The starting design is a 117-residue nanobody with no reliably modelled position on its target, acidic phospholipase A2 1 from Pseudonaja textilis. All structures here are predictions, and the effect of each change is inferred from a computed assessment of the interface, not from measurement.

Target sequence: SLDDFSNLITCANRGSRSWLDYAHYGCFCGSGGSGTPVDDLDRCCQVHDNCFGDAEKLPACNYLFSGPYWNPYSYKCNEGEITCTDDNDECAAFICNCDRTAAICFAGATYNDENFMVTIKKKNICQ

Starting nanobody: QLQLVESGGGLVQAGGSMRLSCAASGSISGFLMGWHRQAPGKQRELVAAIFNGRTVYDDSVKGRFTISRDNTKNTVYLQMNSLKVEDTAVYYCARESSGFFGGAKYWGQGTQVTVSS

Residues are numbered sequentially along each chain, with no antibody numbering scheme. Each variant is made from the best design so far, the incumbent, and compared with it.

Changing L to N at position 32, in CDR1, is predicted to be deleterious. The swap puts a polar amide in place of a hydrophobic side chain, but neither design has a dependable pose, so contacts cannot explain the result. L32 stays.

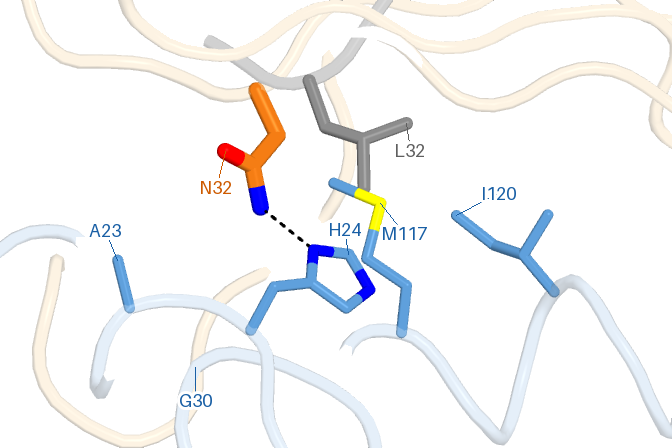
L to N at position 32 near target A23, H24 and M117, with the old side chain gray, the new one orange and target residues blue. Each close-up shows one of several predicted models, with close polar atoms joined by dashes; the text follows the consensus of the predictions, so the two can differ.

Changing F to W at position 100, in CDR3, is expected to enhance affinity, and this variant becomes the incumbent. The nanobody now adopts a defined pose, with W100 among target L2, F5, Y22, A23, C29, G30, Y69 and F106. This pocket is largely hydrophobic and rich in aromatic rings, and the larger indole plausibly fills it better than a phenyl ring does.

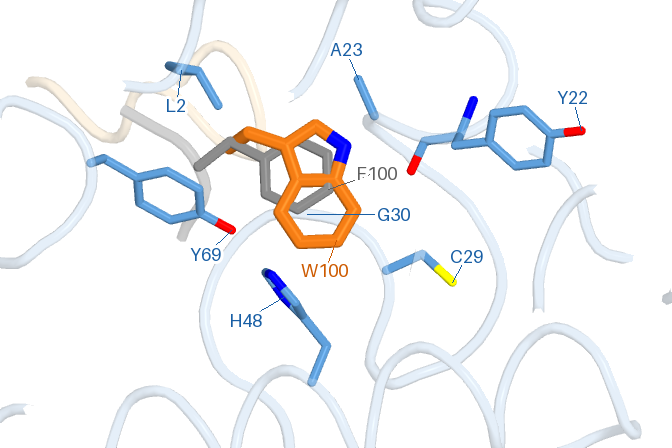
F to W at position 100, among target L2, Y22, A23, C29 and Y69.

Pairing W to F at position 100 with A to S at position 104 is predicted to be neutral, so the incumbent stands. F100 keeps part of the pocket and adds target W19, but gives up C29, Y69 and F106. Binder position 104 makes no consistent contact either way. New hydrogen bonds from binder S97 and G99 to target S31 may offset the smaller ring, though it is unclear why S104 would encourage them.

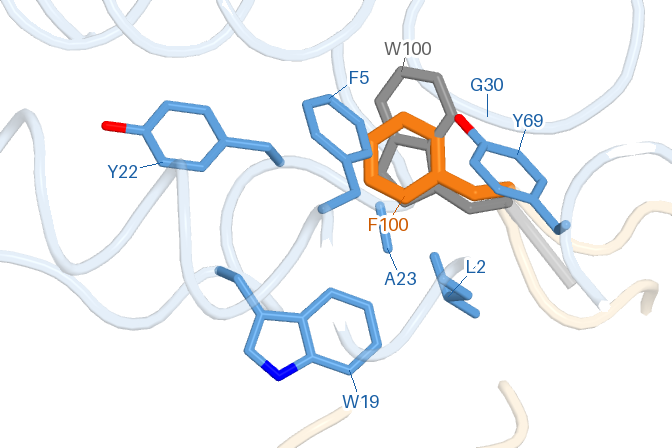
W to F at position 100, with target L2, F5, W19, Y22 and Y69.

With S to T at position 98 and W to M at position 100, predicted binding is weaker. In the incumbent, S98 only grazes target H24 while W100 occupies the pocket; the variant cannot be placed reliably. Trading a rigid aromatic ring for a flexible chain is a likely cost, but the two changes are not separated.

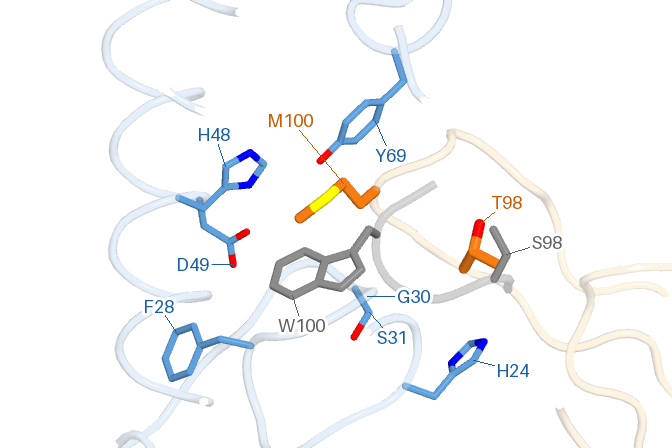
W to M at position 100 and S to T at position 98 near target H24, S31 and H48, with the old binder laid onto the new pose.

The combination of L to Y at position 32 and R to Y at position 54 is predicted to be strongly deleterious. Binder L32 normally rests against target H24, M117 and I120. R54, in CDR2, lies near the like charge of target R17, but forms salt bridges with target D21 and D113, hydrogen bonds to Y111 and leans on F116. The variant has no settled pose, which could reflect lost charge pairing, crowding at position 32, or both.

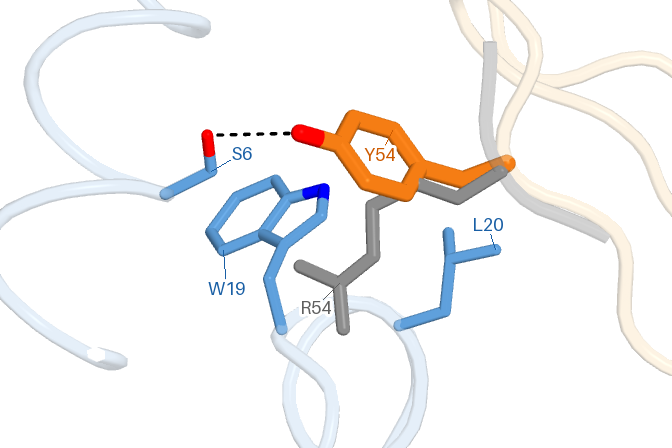
R to Y at position 54 near target S6, W19 and L20, with the old binder superimposed on the new pose.

Changing F to L at position 51 and W to Y at position 100 leaves predicted binding about the same. In CDR2, the smaller L51 keeps target L20 and F116 but loses A23 and H24. Y100 stays in the pocket, reaching target C45 and H48 and forming a backbone hydrogen bond with G30. Binder E45 gains a salt bridge to target K123. Gains and losses appear to balance, and neither change is kept.

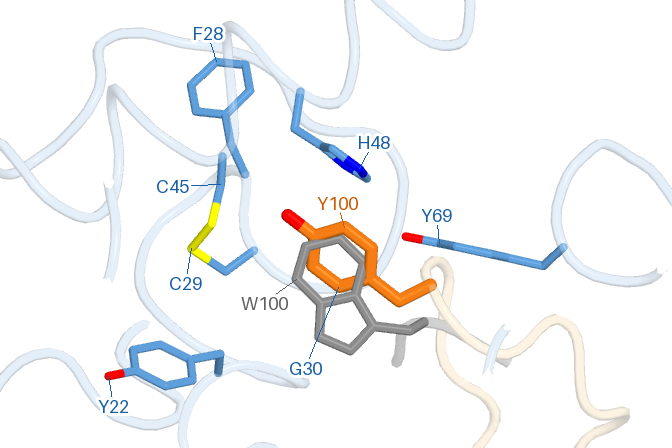
W to Y at position 100, with target C29, G30, C45, H48 and Y69.

On its own, W to Y at position 100 is also predicted to be neutral. Tyrosine gives up target L2, Y22 and F106, but hydrogen bonds to target H48 and, through its backbone, to A23 and G30. Polar contacts thus seem able to replace some hydrophobic packing here. The similar result with and without L51 suggests that leucine is tolerated there. W100 remains.

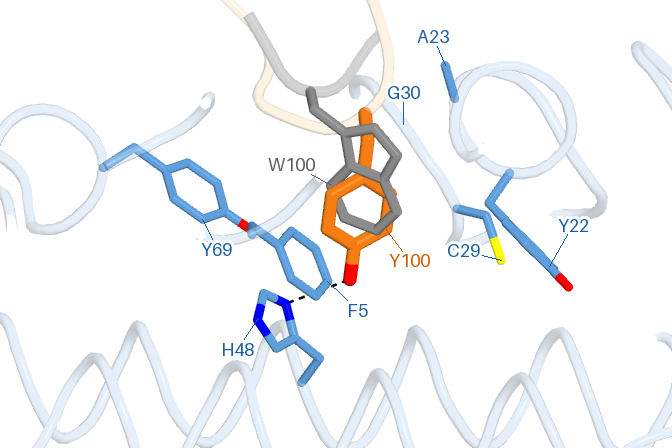
W to Y at position 100, with target F5, A23, G30 and H48.

Together, G to L at position 99 and W to F at position 100 probably weaken predicted binding, though the result is uncertain. Binder G99 sits lightly against target A23, H24, G30 and S31, and the variant loses that defined pose. Leucine may be awkward in this part of the loop, but F100 alone already fares worse than W100, so L99 cannot be singled out.

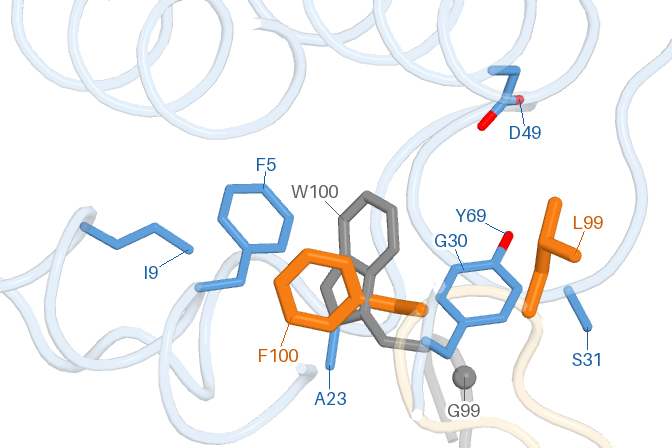
W to F at position 100 and G to L at position 99, near target F5, A23, G30 and S31.

A variant with A to M at position 49 and F to M at position 101 is expected to reduce affinity. Binder A49 just brushes target M117 and I120, while F101 lies against target L2 and W19. With both methionines there is no trustworthy pose, so the contacts cannot distinguish added bulk at one site from a lost ring at the other.

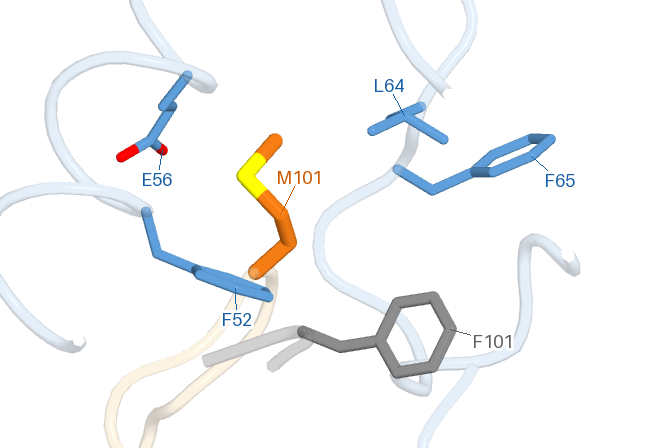
F to M at position 101 near target F52, E56, L64 and F65, with the old binder overlaid on the new pose.

Changing N to W at position 52, in CDR2, makes little difference to predicted binding. Both side chains touch target L20, but tryptophan drops the hydrogen bond to target D21. Binder R54 also loses its salt bridge to target D113, while binder S98 and G99 gain hydrogen bonds to target G30, perhaps in compensation. The site accepts bulk without evident reward, and N52 is retained.

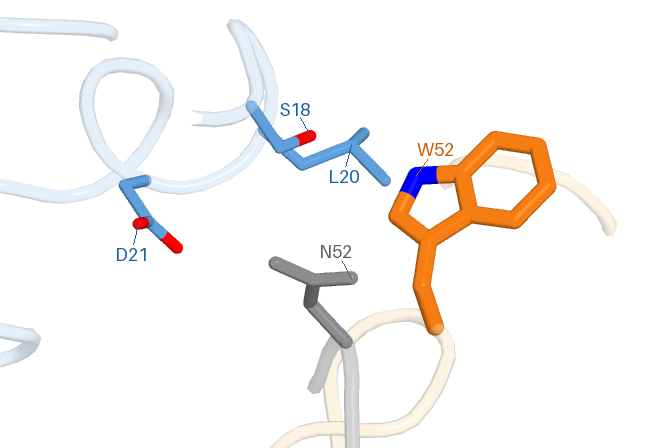
N to W at position 52, beside target S18, L20 and D21.

The pair G to S at position 99 and W to F at position 100 is predicted to be neutral and is not carried forward. S99 settles against target A23 and H24, whereas F100 leaves most of the pocket and touches only target L2 and W19. New contacts elsewhere, including binder E96 with target I120 and binder F101 with target W70, may make up the difference.

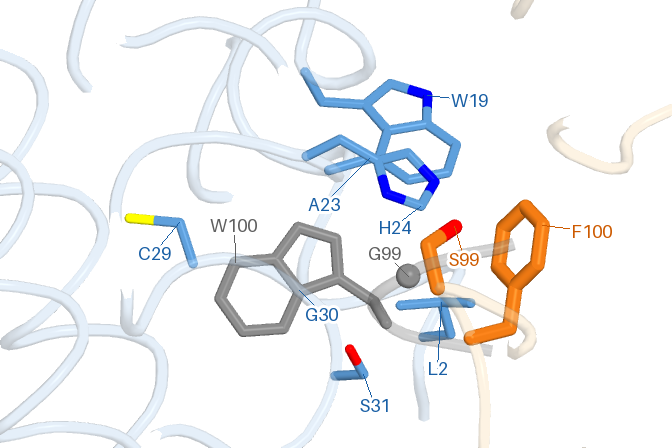
W to F at position 100 and G to S at position 99, with target L2, W19, A23 and H24.

Predicted binding is weaker with R to W at position 54 and S to Y at position 97. Tryptophan cannot reproduce the salt bridges from R54 to target D21 and D113, and tyrosine adds a large ring where S97 only skims target H24. No dependable pose emerges. Both variants that remove R54 fare worse, which suggests its charge matters, although each carries a second change.

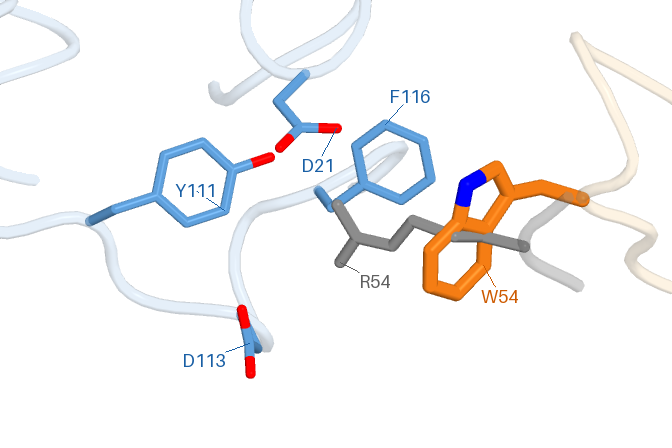
R to W at position 54, with target D21, Y111, D113 and F116.

Changing F to L at position 101 is expected to leave affinity essentially unchanged. Leucine keeps target L2 and loses W19, while binder S97 and G99 pick up hydrogen bonds to target S31. An aromatic ring therefore seems dispensable at this position, but the incumbent stays.

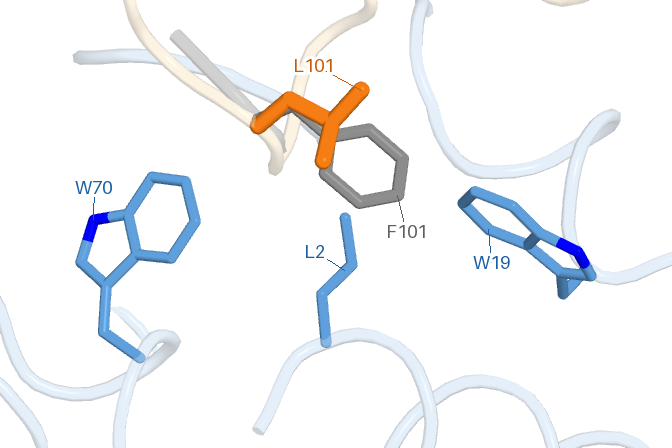
F to L at position 101, near target L2, W19 and W70.

Combining V to A at position 56 with F to R at position 101 is predicted to be beneficial, and both changes enter the incumbent. In CDR2, A56 keeps valine's contacts with target M117 and K121 and adds I120, while binder L46 and D58 engage target K123. R101 leaves target L2 and W19 for Y69. The smaller alanine may let the target's C-terminal stretch sit closer, and arginine may suit an acidic target, but neither change is tested alone.

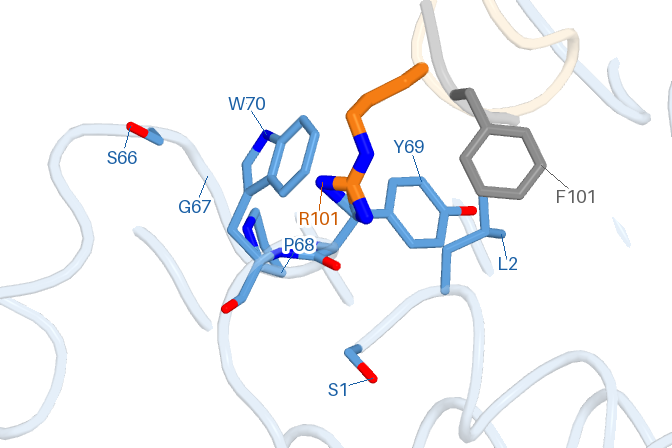
F to R at position 101, with target L2, Y69 and W70.

Changing K to V at position 105, in CDR3, is predicted to be neutral. Neither residue makes lasting contact with the target, which fits the result. Other contacts shuffle, with binder E45 gaining a salt bridge to target K123 and binder N52 losing its hydrogen bond to target D21. K105 is kept.

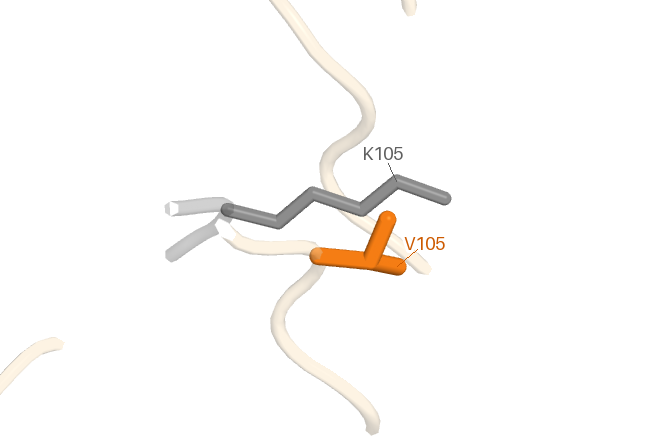
K to V at position 105, with no target residue close enough to draw.

Reverting W to F at position 100 and R to F at position 101 is expected to reduce affinity. F100 stays in the pocket and adds target I9, but loses C29 and F106. F101 touches target L2 and W70 as well as Y69. Since A56 is still present, it appears insufficient to sustain the design with two phenylalanines here. W100 and R101 stay.

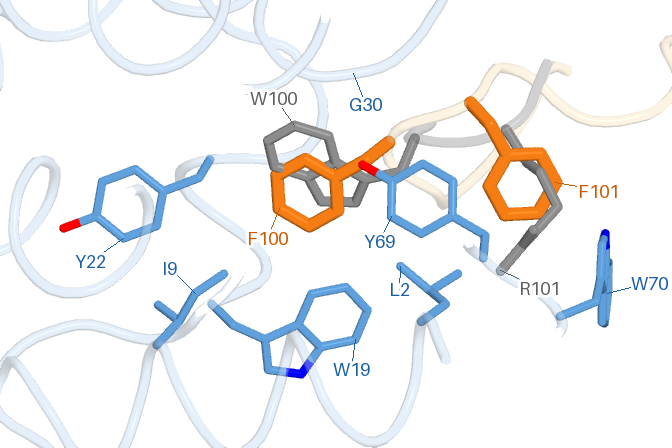
W to F at position 100 and R to F at position 101, among target L2, I9, Y69 and W70.

With G to I at position 30 and G to P at position 99, predicted binding is much stronger, giving a new incumbent. In CDR1, I30 reaches target L20, where glycine had no consistent partner. P99 exchanges glycine's glancing contacts for packing against target L2 and W19, and W100 lets go of W19. Binder E96 gains a hydrogen bond to target H24, and R101 now meets target F52. Both new side chains cover hydrophobic surface, and proline may also stiffen CDR3 in a favorable shape. Their separate shares are unknown.

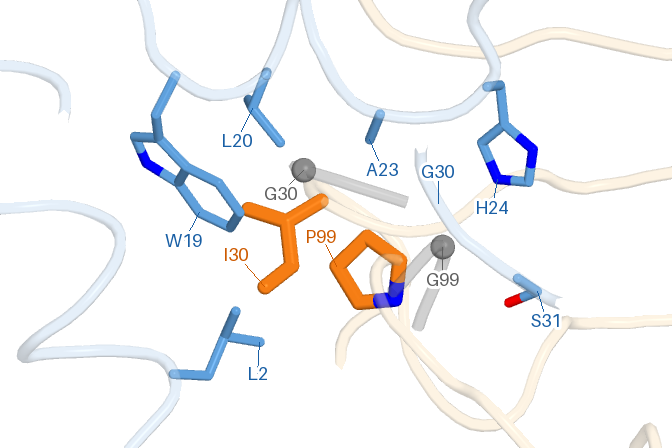
G to P at position 99 and G to I at position 30, with target L2, W19, L20 and H24.

In this background, W to F at position 100 with R to F at position 101 is again predicted to be deleterious. The incumbent's R101 forms salt bridges with target D49 and E56 and a backbone hydrogen bond with target G30. F101 replaces these with packing against target L2, F5, H48 and Y69, while F100 loses target L2, C29, G30 and C45 but gains a backbone hydrogen bond to S31. The new contacts apparently do not repay the lost charge pairing and pocket coverage.

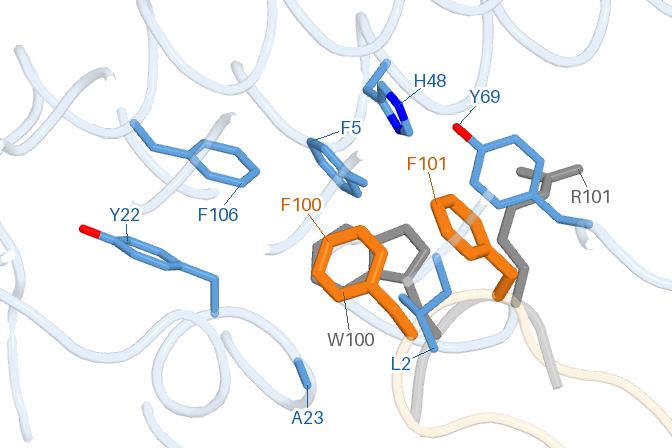
W to F at position 100 and R to F at position 101, among target L2, F5, H48, Y69 and F106.

Changing W to F at position 100 and R to L at position 101 also weakens predicted binding. L101 preserves the backbone hydrogen bond to target G30 and touches Y69 and W70, but cannot form salt bridges. F100 shifts toward target I9 and W19, and binder P99 loses target L2. The result is consistent with a role for arginine's charge, though the smaller ring at position 100 may share the blame.

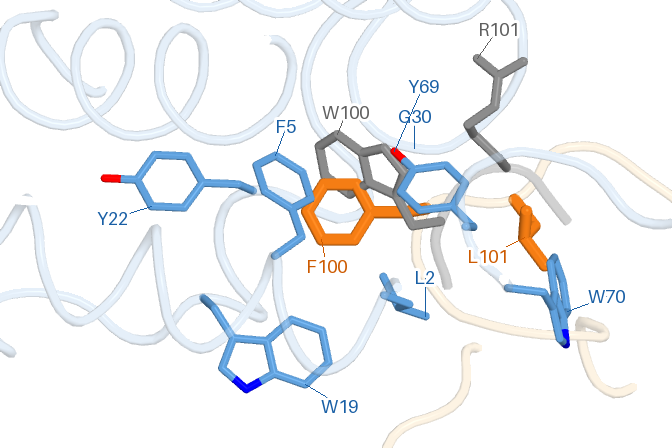
W to F at position 100 and R to L at position 101, with target W19, G30, Y69 and W70.

The best design overall carries G to I at position 30, V to A at position 56, G to P at position 99, F to W at position 100 and F to R at position 101. Its interface is modelled with confidence, and its predicted binding is far stronger than that of the starting design.

Final nanobody: QLQLVESGGGLVQAGGSMRLSCAASGSISIFLMGWHRQAPGKQRELVAAIFNGRTAYDDSVKGRFTISRDNTKNTVYLQMNSLKVEDTAVYYCARESSPWRGGAKYWGQGTQVTVSS

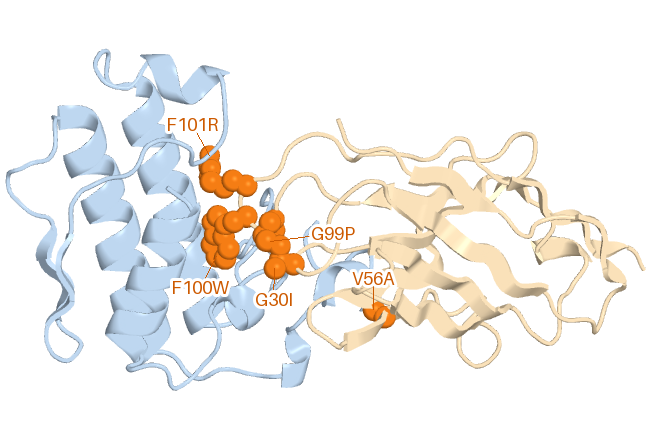
The final complex, with the target pale blue, the binder pale orange and side chains that differ from the start as orange spheres.

The predictions favor a binder anchored by CDR3, with a large aromatic residue at position 100 in the pocket lined by target F5, Y22, C29 and F106. Tryptophan is the best supported choice, tyrosine is comparable where tried, and phenylalanine keeps pace only alongside certain other changes. Flanking this anchor, the favored design has proline at position 99 against target L2 and W19, and arginine at position 101 paired with target D49 and E56. Binder E96 adds a hydrogen bond to target H24.

Outside CDR3, the predictions favor hydrophobic side chains at binder positions 30, 32 and 51 over the surface around target L20, H24 and F116, and a small one at position 56 beside target I120. Polar pairs complete the interface: binder N52 with target D21, binder R54 with target D113, and binder D58 with target K123. Binder positions 104 and 105 make no steady contact and show no gain.

Changes to avoid are asparagine or tyrosine at position 32, aromatic replacements for R54, methionine at position 100, and a return to hydrophobic residues at 101 together with phenylalanine at 100. Bulky residues at 49 or 97, and possibly leucine at 99, also deserve caution. Most of these preferences come from paired changes, so they are firmer for the combinations than for any single residue.